The target is glycine cleavage system H protein: MHIPDHLVYAQTHEWVKLEDDGTLTIGITDFGQEQLGPLVYVDMPAVGKVLARGAESGIVESNKTASDLHAPVDGEVVAVNELLVETPDAINGAPYEQWIFKLKPAAPFSAEGFLDAAGYLKLIS

The starting antibody Fv, with each chain numbered sequentially: VH: EVQLVQSGAEVKKPGSSVKVSCKASGYNIDAFFMHWVRQAPGQGLEWIGEIFPFFDYTNYNQKFKDRATLTVDKSTSTAYMELSSLRSEDTAVYYCARNLGGFFGFKGLAIWGQGTLVTVSS VL: DIQMTQSPSSVSASVGDRVTITCKASQGIRIRYAWYQQKPGKSPKLLIYAANNLQSGVPSRFSDSGSGTDFTLTISSLQPEDFATYFCQQDRSSSWTFGGGTKVEIK

The two are predicted to dock like this:
């Protein structure tokens, strides 16, 4: 189970990367994609949509089940990974490379309340 | 064992408020959505709203957003639904329910409390 | 809000009958729906979620079919314990809605 040290994690199995320009990149963890199985559909948020922290930002679906995605912070959607429209199972192959959406946070990002890699490992163990 | 146990039945007068509790056991209440659903006598199910404590997130059915308040006390693993300005048509059984599971994140309601009858009468 | 129109409102059937219950969404919801069973005086019980996924412990005589806006719950061979009211529900939108319910009565 791969859990990169440079990311922070939500209890709902999203990973969050703070980019150099202050935007956030969001995807689902290796554990999350493993629990879902091969993905068949990703419903991504509309670019320009303003999200409240914890609001549903999208859906990842497999033949087995589905999972909601949650906004890690208040912010505006600035990009979605359009590869996932045609190839949703790219997430299964590279969950930390195949991000789902990017946010411009409403306030400077703080990792308070998120899990580091050790904390996330403890959650899924 | 995952369980949701609700507070007992209440009789209220119009214009007053009610606060129904829902004690969660067997799981971390912080990591799941808690939903509130009501059912008037002989009627169908009506969704009130949801709370996700990890994010401090609440979302309400527009019908109730001015009168309903959802909270969670993480230290006692207890969710609360408060409904104010009660009217006779608020007479219903009120349920708390948890979504299917943390790893799936899907909103299907797999775990339900036993229900709390709230009767609003003069 | 997405409206869920459920029919029939009631059905009388015998043990062994095939029972179908229909639910229509006012707009497309893909797989974002569930079915619940409720017996008198009890809380609802999840039967099927995210389309075709049977909840643990639900007998295989329960299934659903459909896509887009029209969905059908099927009980392939009705059993005495299937006397209950059934509800569909959508979770595609941020504001959930339930169908009006179908009461299944055993003749």
């Amino acid at each position: 189970m791969h859990i990169p040290d440079h990311l922070v994690y939500a209890q709902t199995h999203e990973w969050v990367k703070l980019e150099d320009d202050g935007t956030l990149t969001i995807g689902i963890t290796d554990f999350g994609q493993e629990q879902l199985g091969p993905l068949v559909y990703v419903d991504m948020p509309a670019v320009g949509k303003v999200l409240a922290r914890g609001a549903e930002s999208g859906i990842v679906e497999s033949n087995k089940t589905a999972s909601d995605l949650h906004a890690p912070v208040d912010g505006e959607v600035v990009a979605v990974n359009e590869l996932l429209v045609e190839t949703p199972d790219a997430i299964n192959g590279a969950p930390y490379e195949q991000w789902i959406f990017k946010l411009k946070p409403a306030a400077p990002f703080s990792a308070e309340g998120f899990l580091d890699a050790a904390g996330y490992l403890k959650l899924i163990s | 064992e995952v369980q949701l146990v609700q507070s007992g039945a209440e009789v209220k007068k119009p214009g007053s408020s009610v606060k129904v509790s829902c004690k969660a056991s067997g799981y971390n209440i912080d990591a799941f959505f808690m939903h509130w659903v009501r059912q008037a006598p002989g009627q169908g199910l009506e969704w009130i709203g949801e709370i996700f404590p990890f994010f401090d997130y609440t979302n309400y059915n527009q019908k109730f957003k001015d009168r309903a308040t959802l909270t969670v006390d993480k230290s006692t693993s207890t969710a609360y639904m408060e409904l104010s300005s009660l009217r006779s048509e608020d007479t219903a059984v009120y349920y708390c329910a948890r979504n299917l599971g943390g790893f799936f994140g899907f909103k299907g309601l797999a775990i339900w409390g036993q229900g709390t009858l709230v009767t609003v009468s003069s | 809000d997405i409206q869920m129109t459920q029919s029939p409102s009631s059905v009388s059937a015998s043990v062994g009958d095939r029972v179908t219950i229909t639910c229509k969404a006012s707009q497309g919801i893909r797989i974002r729906y569930a079915w619940y069973q409720q017996k008198p005086g009890k809380s609802p019980k999840l039967l099927i979620y995210a389309a075709n996924n049977l909840q643990s412990g639900v007998p295989s005589r329960f299934s659903d079919s459909g896509s887009g806006t029209d969905f059908t719950l099927t009980i392939s061979s009705l059993q005495p314990e299937d006397f209950a009211t059934y509800f569909c529900q959508q979770d595609r939108s941020s504001s959930w809605t339930f169908g009006g319910g179908t009461k299944v009565e055993i003749k």

All structures and changes in binding described here are computed predictions, with no laboratory measurement behind them.

## VH G102T and VL N53Q

VH G102 grazes target H13, and VL N53 lies at the edge of target N63 and K64. With both mutations, predicted binding is essentially unchanged, and the starting design stays. T102 finds no lasting partner, Q53 rests against target K64, and VH F104 and G105 pick up target S67. These extra contacts bring no evident net benefit.

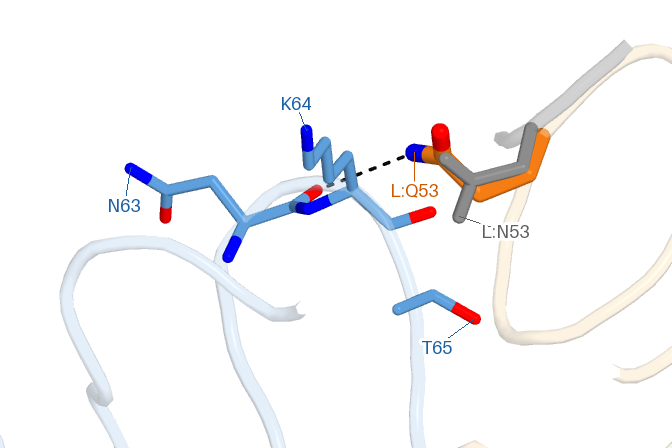
VL N53Q beside target N63, K64 and T65, with the old side chain gray, the new one orange and target residues blue. Throughout, dashed lines are the polar contacts of just the one model drawn; the text goes by what most predictions agree on, which may be fewer bonds.

## VH F52N

The ring of VH F52, in CDR-H2, lies against target T12 and H70. The asparagine mutant ranks better and becomes the best design so far. N52 only brushes those residues, but the pose shifts: VH F104 meets target S67, VL R30 and I31 settle against target E61 and T65, and VH K107 leaves target E56 and D68. The smaller side chain may let the Fv seat itself more favorably.

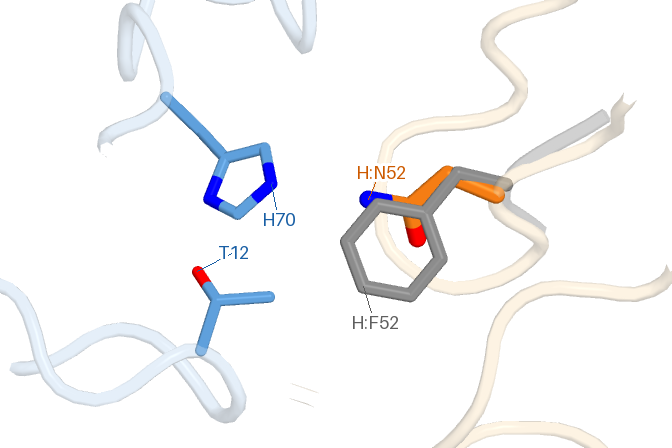
VH F52N beside target T12 and H70.

## VL R92W

VL R92 forms a salt bridge with target D43 and leans on I59. Tryptophan leaves predicted affinity about the same and is not kept. The ion pair disappears, while the indole covers target Y41 as well as I59, so added nonpolar contact plausibly makes up for the lost charge.

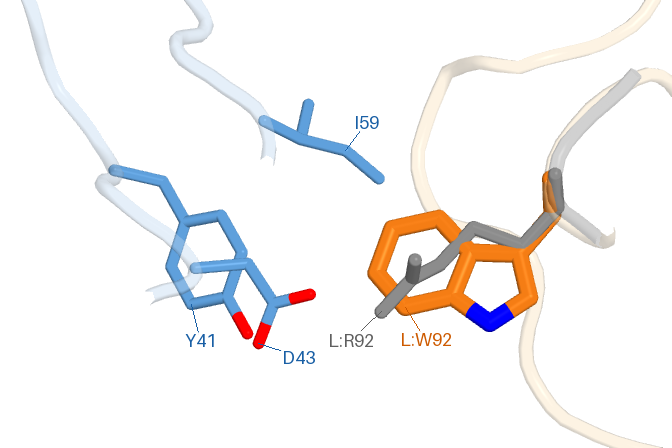
VL R92W with target Y41, D43 and I59.

## VL N53Y

In the best design so far, VL N53 hydrogen-bonds to the backbone of target K64. Predicted affinity decreases with tyrosine, so asparagine stays. The ring lies against K64 without making that bond, and its bulk may be a poor match for this polar target loop.

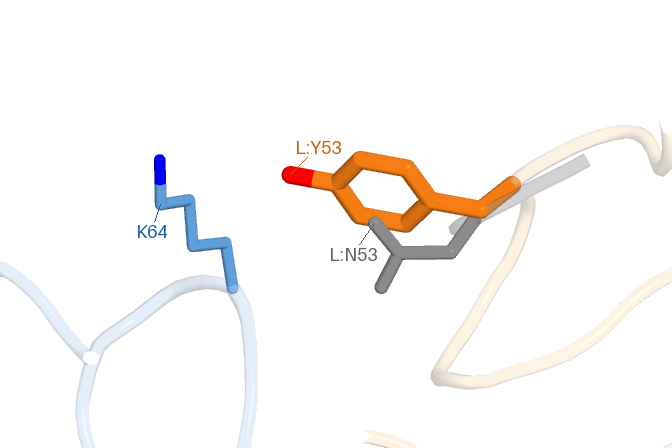
VL N53Y next to target K64.

## VH G105W and F106L

Both residues belong to CDR-H3, where VH G105 skims target T65, A66 and S67, and VH F106 just reaches T65. The double mutant ranks about level and is set aside. W105 contacts target T12 and H70 and forms a backbone-to-backbone hydrogen bond with D68, while L106 touches target A66. VH F104, however, loses target H13 and S67, so gains and losses may cancel.

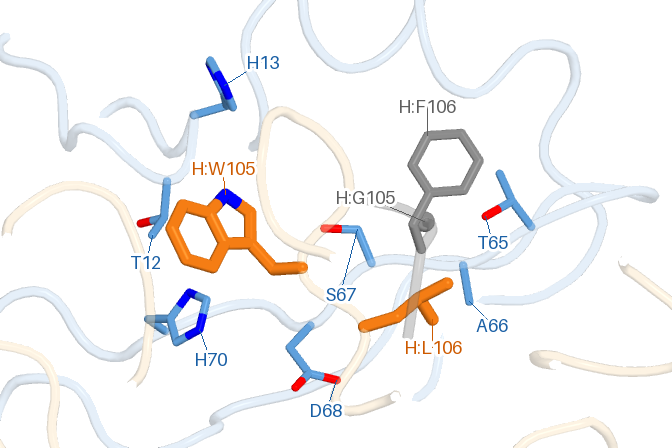
VH G105W and F106L near target T12, A66, D68 and H70, with the old binder laid onto the new pose.

## VH F103N and VL N53E

VH F103 sits against target T12 and H13, and VL N53 bonds to the target K64 backbone. Predicted binding shows no clear change, and neither mutation is carried forward. N103 keeps the T12 contact, while E53 only grazes K64. In this pose, neither the ring nor the hydrogen bond appears essential, although pairing the mutations could hide opposing effects.

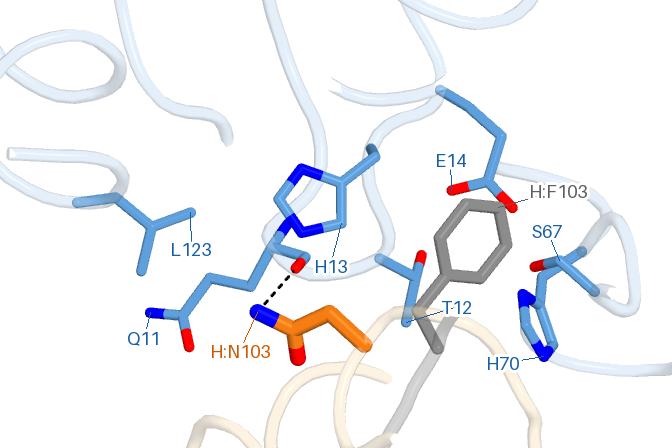
VH F103N among target Q11, T12, H13, S67 and H70.

## VH A31D and F106E

VH A31 makes only glancing contact with target Q11, as VH F106 does with target T65. With two acidic replacements, predicted affinity increases, and both are kept. D31 remains at the fringe of Q11, whereas E106 hydrogen-bonds to T65. Trading a poorly engaged ring for a polar partner is a plausible reason, but this mutant does not separate the two contributions.

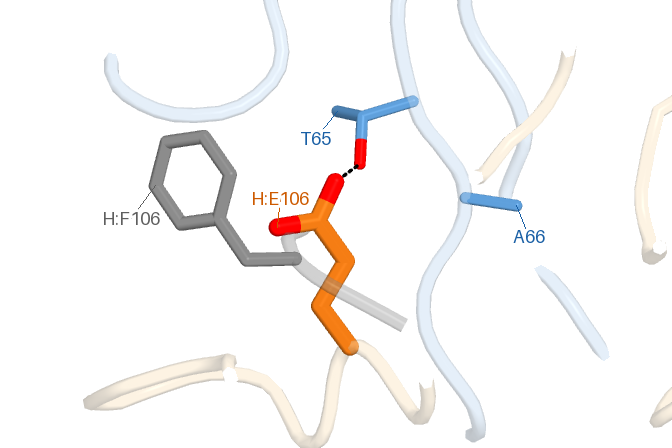
VH F106E beside target T65 and A66, with the old binder laid onto the new pose.

## VH Y57Q

VH Y57 lies across target G54 and A55. The glutamine mutant ranks worse and is dropped. Q57 holds G54 but loses A55, and VL I31 comes away from target A66. Glycine and alanine leave the target backbone accessible, and a flat ring probably covers such a surface better than a flexible amide.

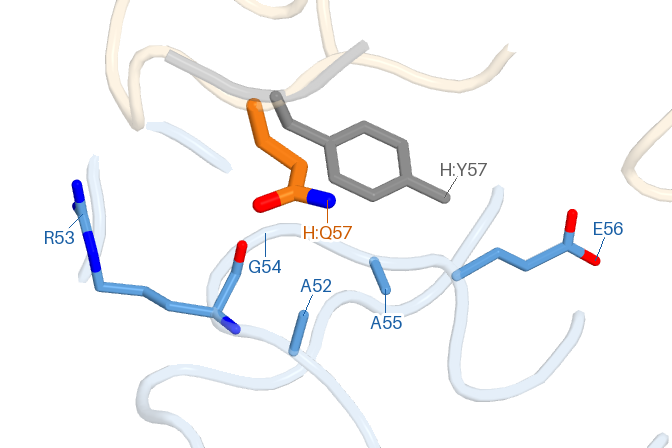
VH Y57Q along target R53, G54, A55 and E56.

## VH G105E and VL R30A

The backbone of VH G105 now hydrogen-bonds to target S67, while VL R30 contacts target Y41 and forms a salt bridge with E61. Predicted binding is sharply reduced, and both mutations are discarded. E105 bonds to target H70 but brings its negative charge close to D68, and A30 has no stable contact. Charge repulsion, the lost ion pair or both could be responsible.

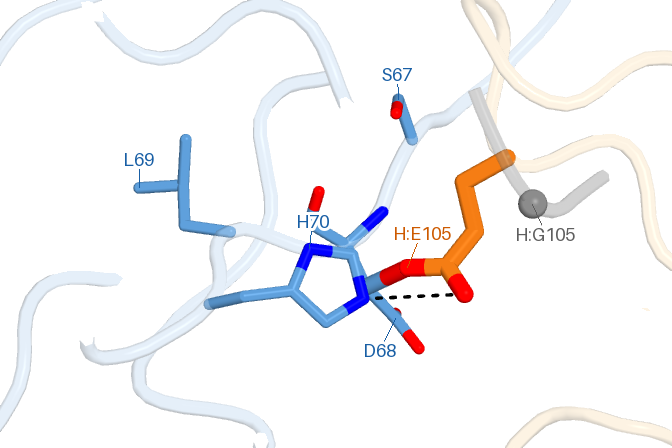
VH G105E near target S67, D68, L69 and H70.

## VL R92Y

VL R92 still pairs with target D43 and touches I59. With tyrosine, predicted affinity decreases, so arginine remains. Y92 keeps only the I59 contact. Like the earlier tryptophan it gives up the salt bridge, but it does not gain target Y41, which may explain why the two aromatic residues fare differently.

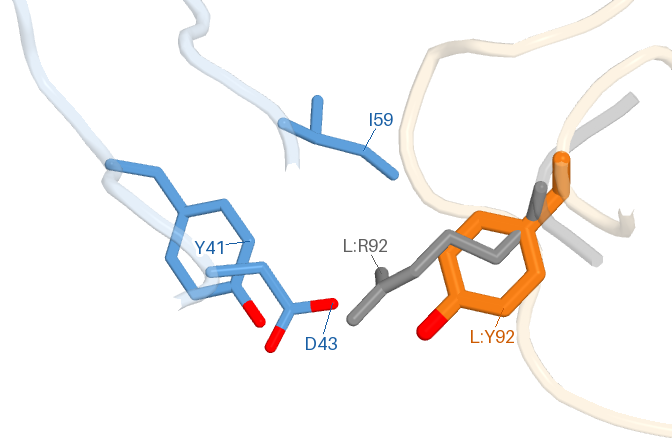
VL R92Y with target Y41, D43 and I59.

## VH G108I

VH G108, in CDR-H3, has no persistent contact with the target. Predicted binding is improved by isoleucine, and this mutant becomes the best design so far. I108 makes no lasting contact either, yet VH D30, D31 and F33 now engage target Q11, L123 and T12, respectively, while VH F104 leaves target H13, G32 and S67. The effect is presumably indirect, perhaps because a branched residue restricts or reshapes the loop.

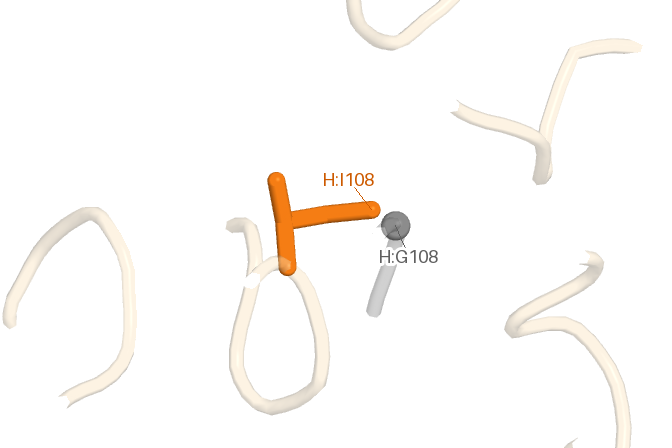
VH G108I, with no target residue close enough to be drawn.

## VL R32Y

VL R32 rests on target A66 and forms a salt bridge with D68. The tyrosine mutant ranks far worse and is rejected. Y32 touches target I59 and A66 and hydrogen-bonds to E61, but the D68 ion pair is gone. Beside so many target carboxylates, a neutral ring apparently cannot stand in for a positive charge, even when it finds contacts of its own.

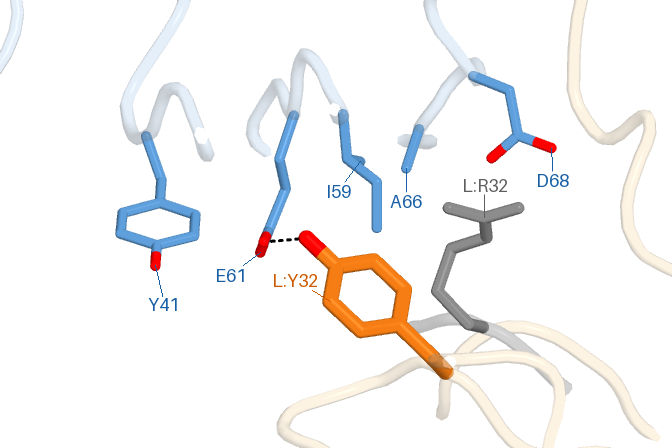
VL R32Y among target Y41, I59, E61, A66 and D68.

## VH F32M

VH F32 only brushes target Q11. Methionine leaves predicted binding about where it was and is not adopted. M32 is just as peripheral. The VH D31 backbone gains a bond to target Q11, and VH F103 reaches target I28 and V60, but the contacts do not explain why these gains make no difference.

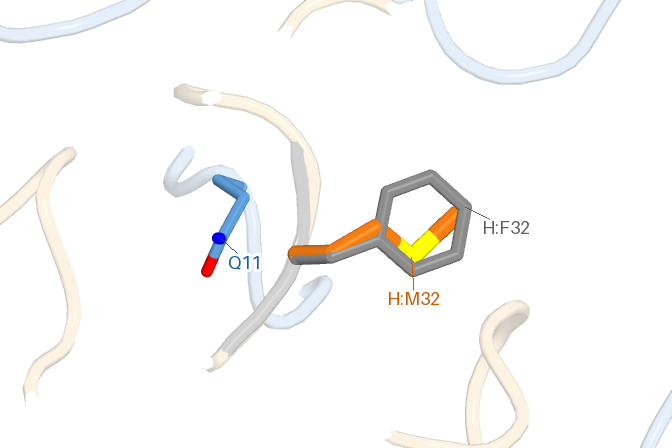
VH F32M near target Q11.

## VH F103Y

By now VH F103 nestles among target H13, G32, L36 and S67, with backbone hydrogen bonds to H13 and S67. Adding a hydroxyl increases predicted affinity, and tyrosine is kept. Y103 retains that packing and the S67 bond, loses the H13 bond and also reaches target Q35. The VH D31 backbone bonds to target Q11 as well. A ring with a polar tip probably suits this partly polar site.

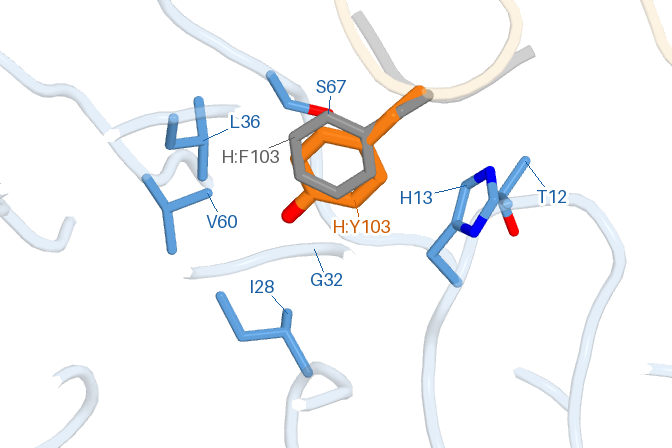
VH F103Y among target H13, G32, L36 and S67.

## VH D31L and Y57T

VH D31 touches target L123 and bonds through its backbone to Q11, while VH Y57 covers target G54 and A55. Predicted affinity decreases steeply, and neither mutation is retained. L31 keeps L123, but the bonds from VH positions 30 and 31 to Q11 are lost, and T57 scarcely reaches target R53 and G54. The result for Y57Q suggests that losing the ring contributes, while the share of D31L is unknown.

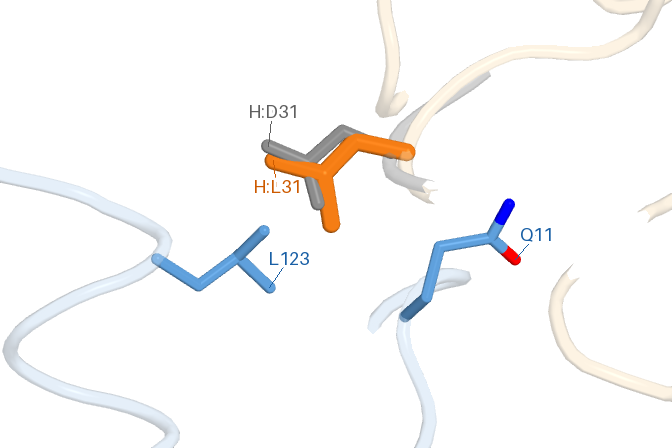
VH D31L beside target Q11 and L123.

## VH Y103F and E106F

These mutations restore two starting residues. VH Y103 occupies the site around target H13, Q35 and L36. VH E106 lies against target S67, D68 and H70, hydrogen-bonding to S67 and the D68 backbone despite the nearby like charge. The mutant ranks far worse, so Y103 and E106 stay.

The loop rearranges: F103 moves to target Q11 and T12, F106 to target T65 and A66, and VH F104 takes over target H13, G32 and L36. VH D30 and D31 lose their Q11 bonds. The two polar side chains may together hold CDR-H3 in a more favorable arrangement, although only the tyrosine has been tested alone.

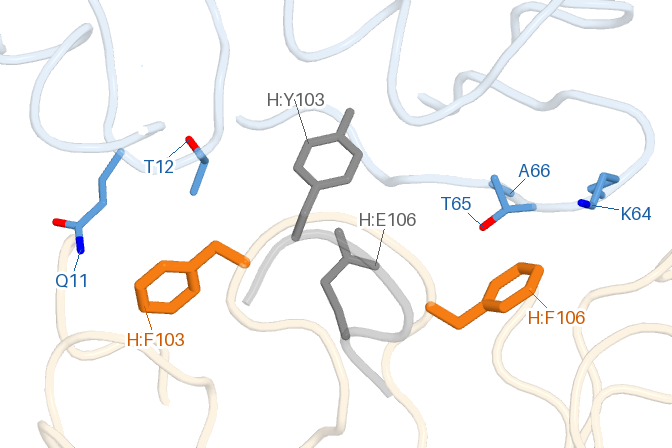
VH Y103F and E106F near target Q11, T12, T65 and A66, with the old binder laid onto the new pose.

## The final design

The overall best is the VH F103Y mutant, which also carries VH A31D, F52N, F106E and G108I. It ranks far better than the start, and its interface is modelled with confidence.

Its sequence: VH: EVQLVQSGAEVKKPGSSVKVSCKASGYNIDDFFMHWVRQAPGQGLEWIGEINPFFDYTNYNQKFKDRATLTVDKSTSTAYMELSSLRSEDTAVYYCARNLGGYFGEKILAIWGQGTLVTVSS VL: DIQMTQSPSSVSASVGDRVTITCKASQGIRIRYAWYQQKPGKSPKLLIYAANNLQSGVPSRFSDSGSGTDFTLTISSLQPEDFATYFCQQDRSSSWTFGGGTKVEIK

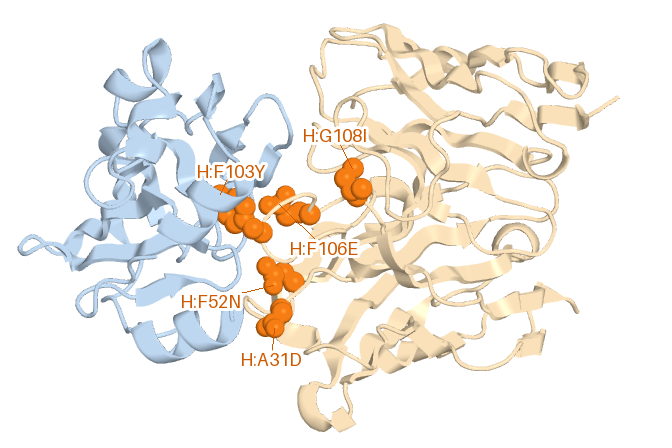
The final complex, with the target pale blue, the binder pale orange and side chains that differ from the start as orange spheres.

## What the target wants

The predictions favor aromatic rings over the target's loops and helix edge. VH F54 and F55 cover the region around target A10, VH F33 meets target T12 and H70, and VH Y57 spans target G54 and A55. At VH 103, tyrosine is preferred to phenylalanine beside target H13, Q35 and L36.

Polar residues fit between these rings. VH N52 and the backbones of VH D30 and D31 bond to target Q11, and VH E106 bonds to target S67 and the D68 backbone. Behind the interface, isoleucine is favored over glycine at VH 108.

Opposite the acidic patch, the predictions favor positive charge, most clearly VL R32 at target D68, alongside VL R30 at target E61 and VH K107 at target E56 and D68. They disfavor tyrosine at VL 32, 53 or 92, removal of the VH Y57 ring, and glutamate at VH 105 combined with loss of VL R30.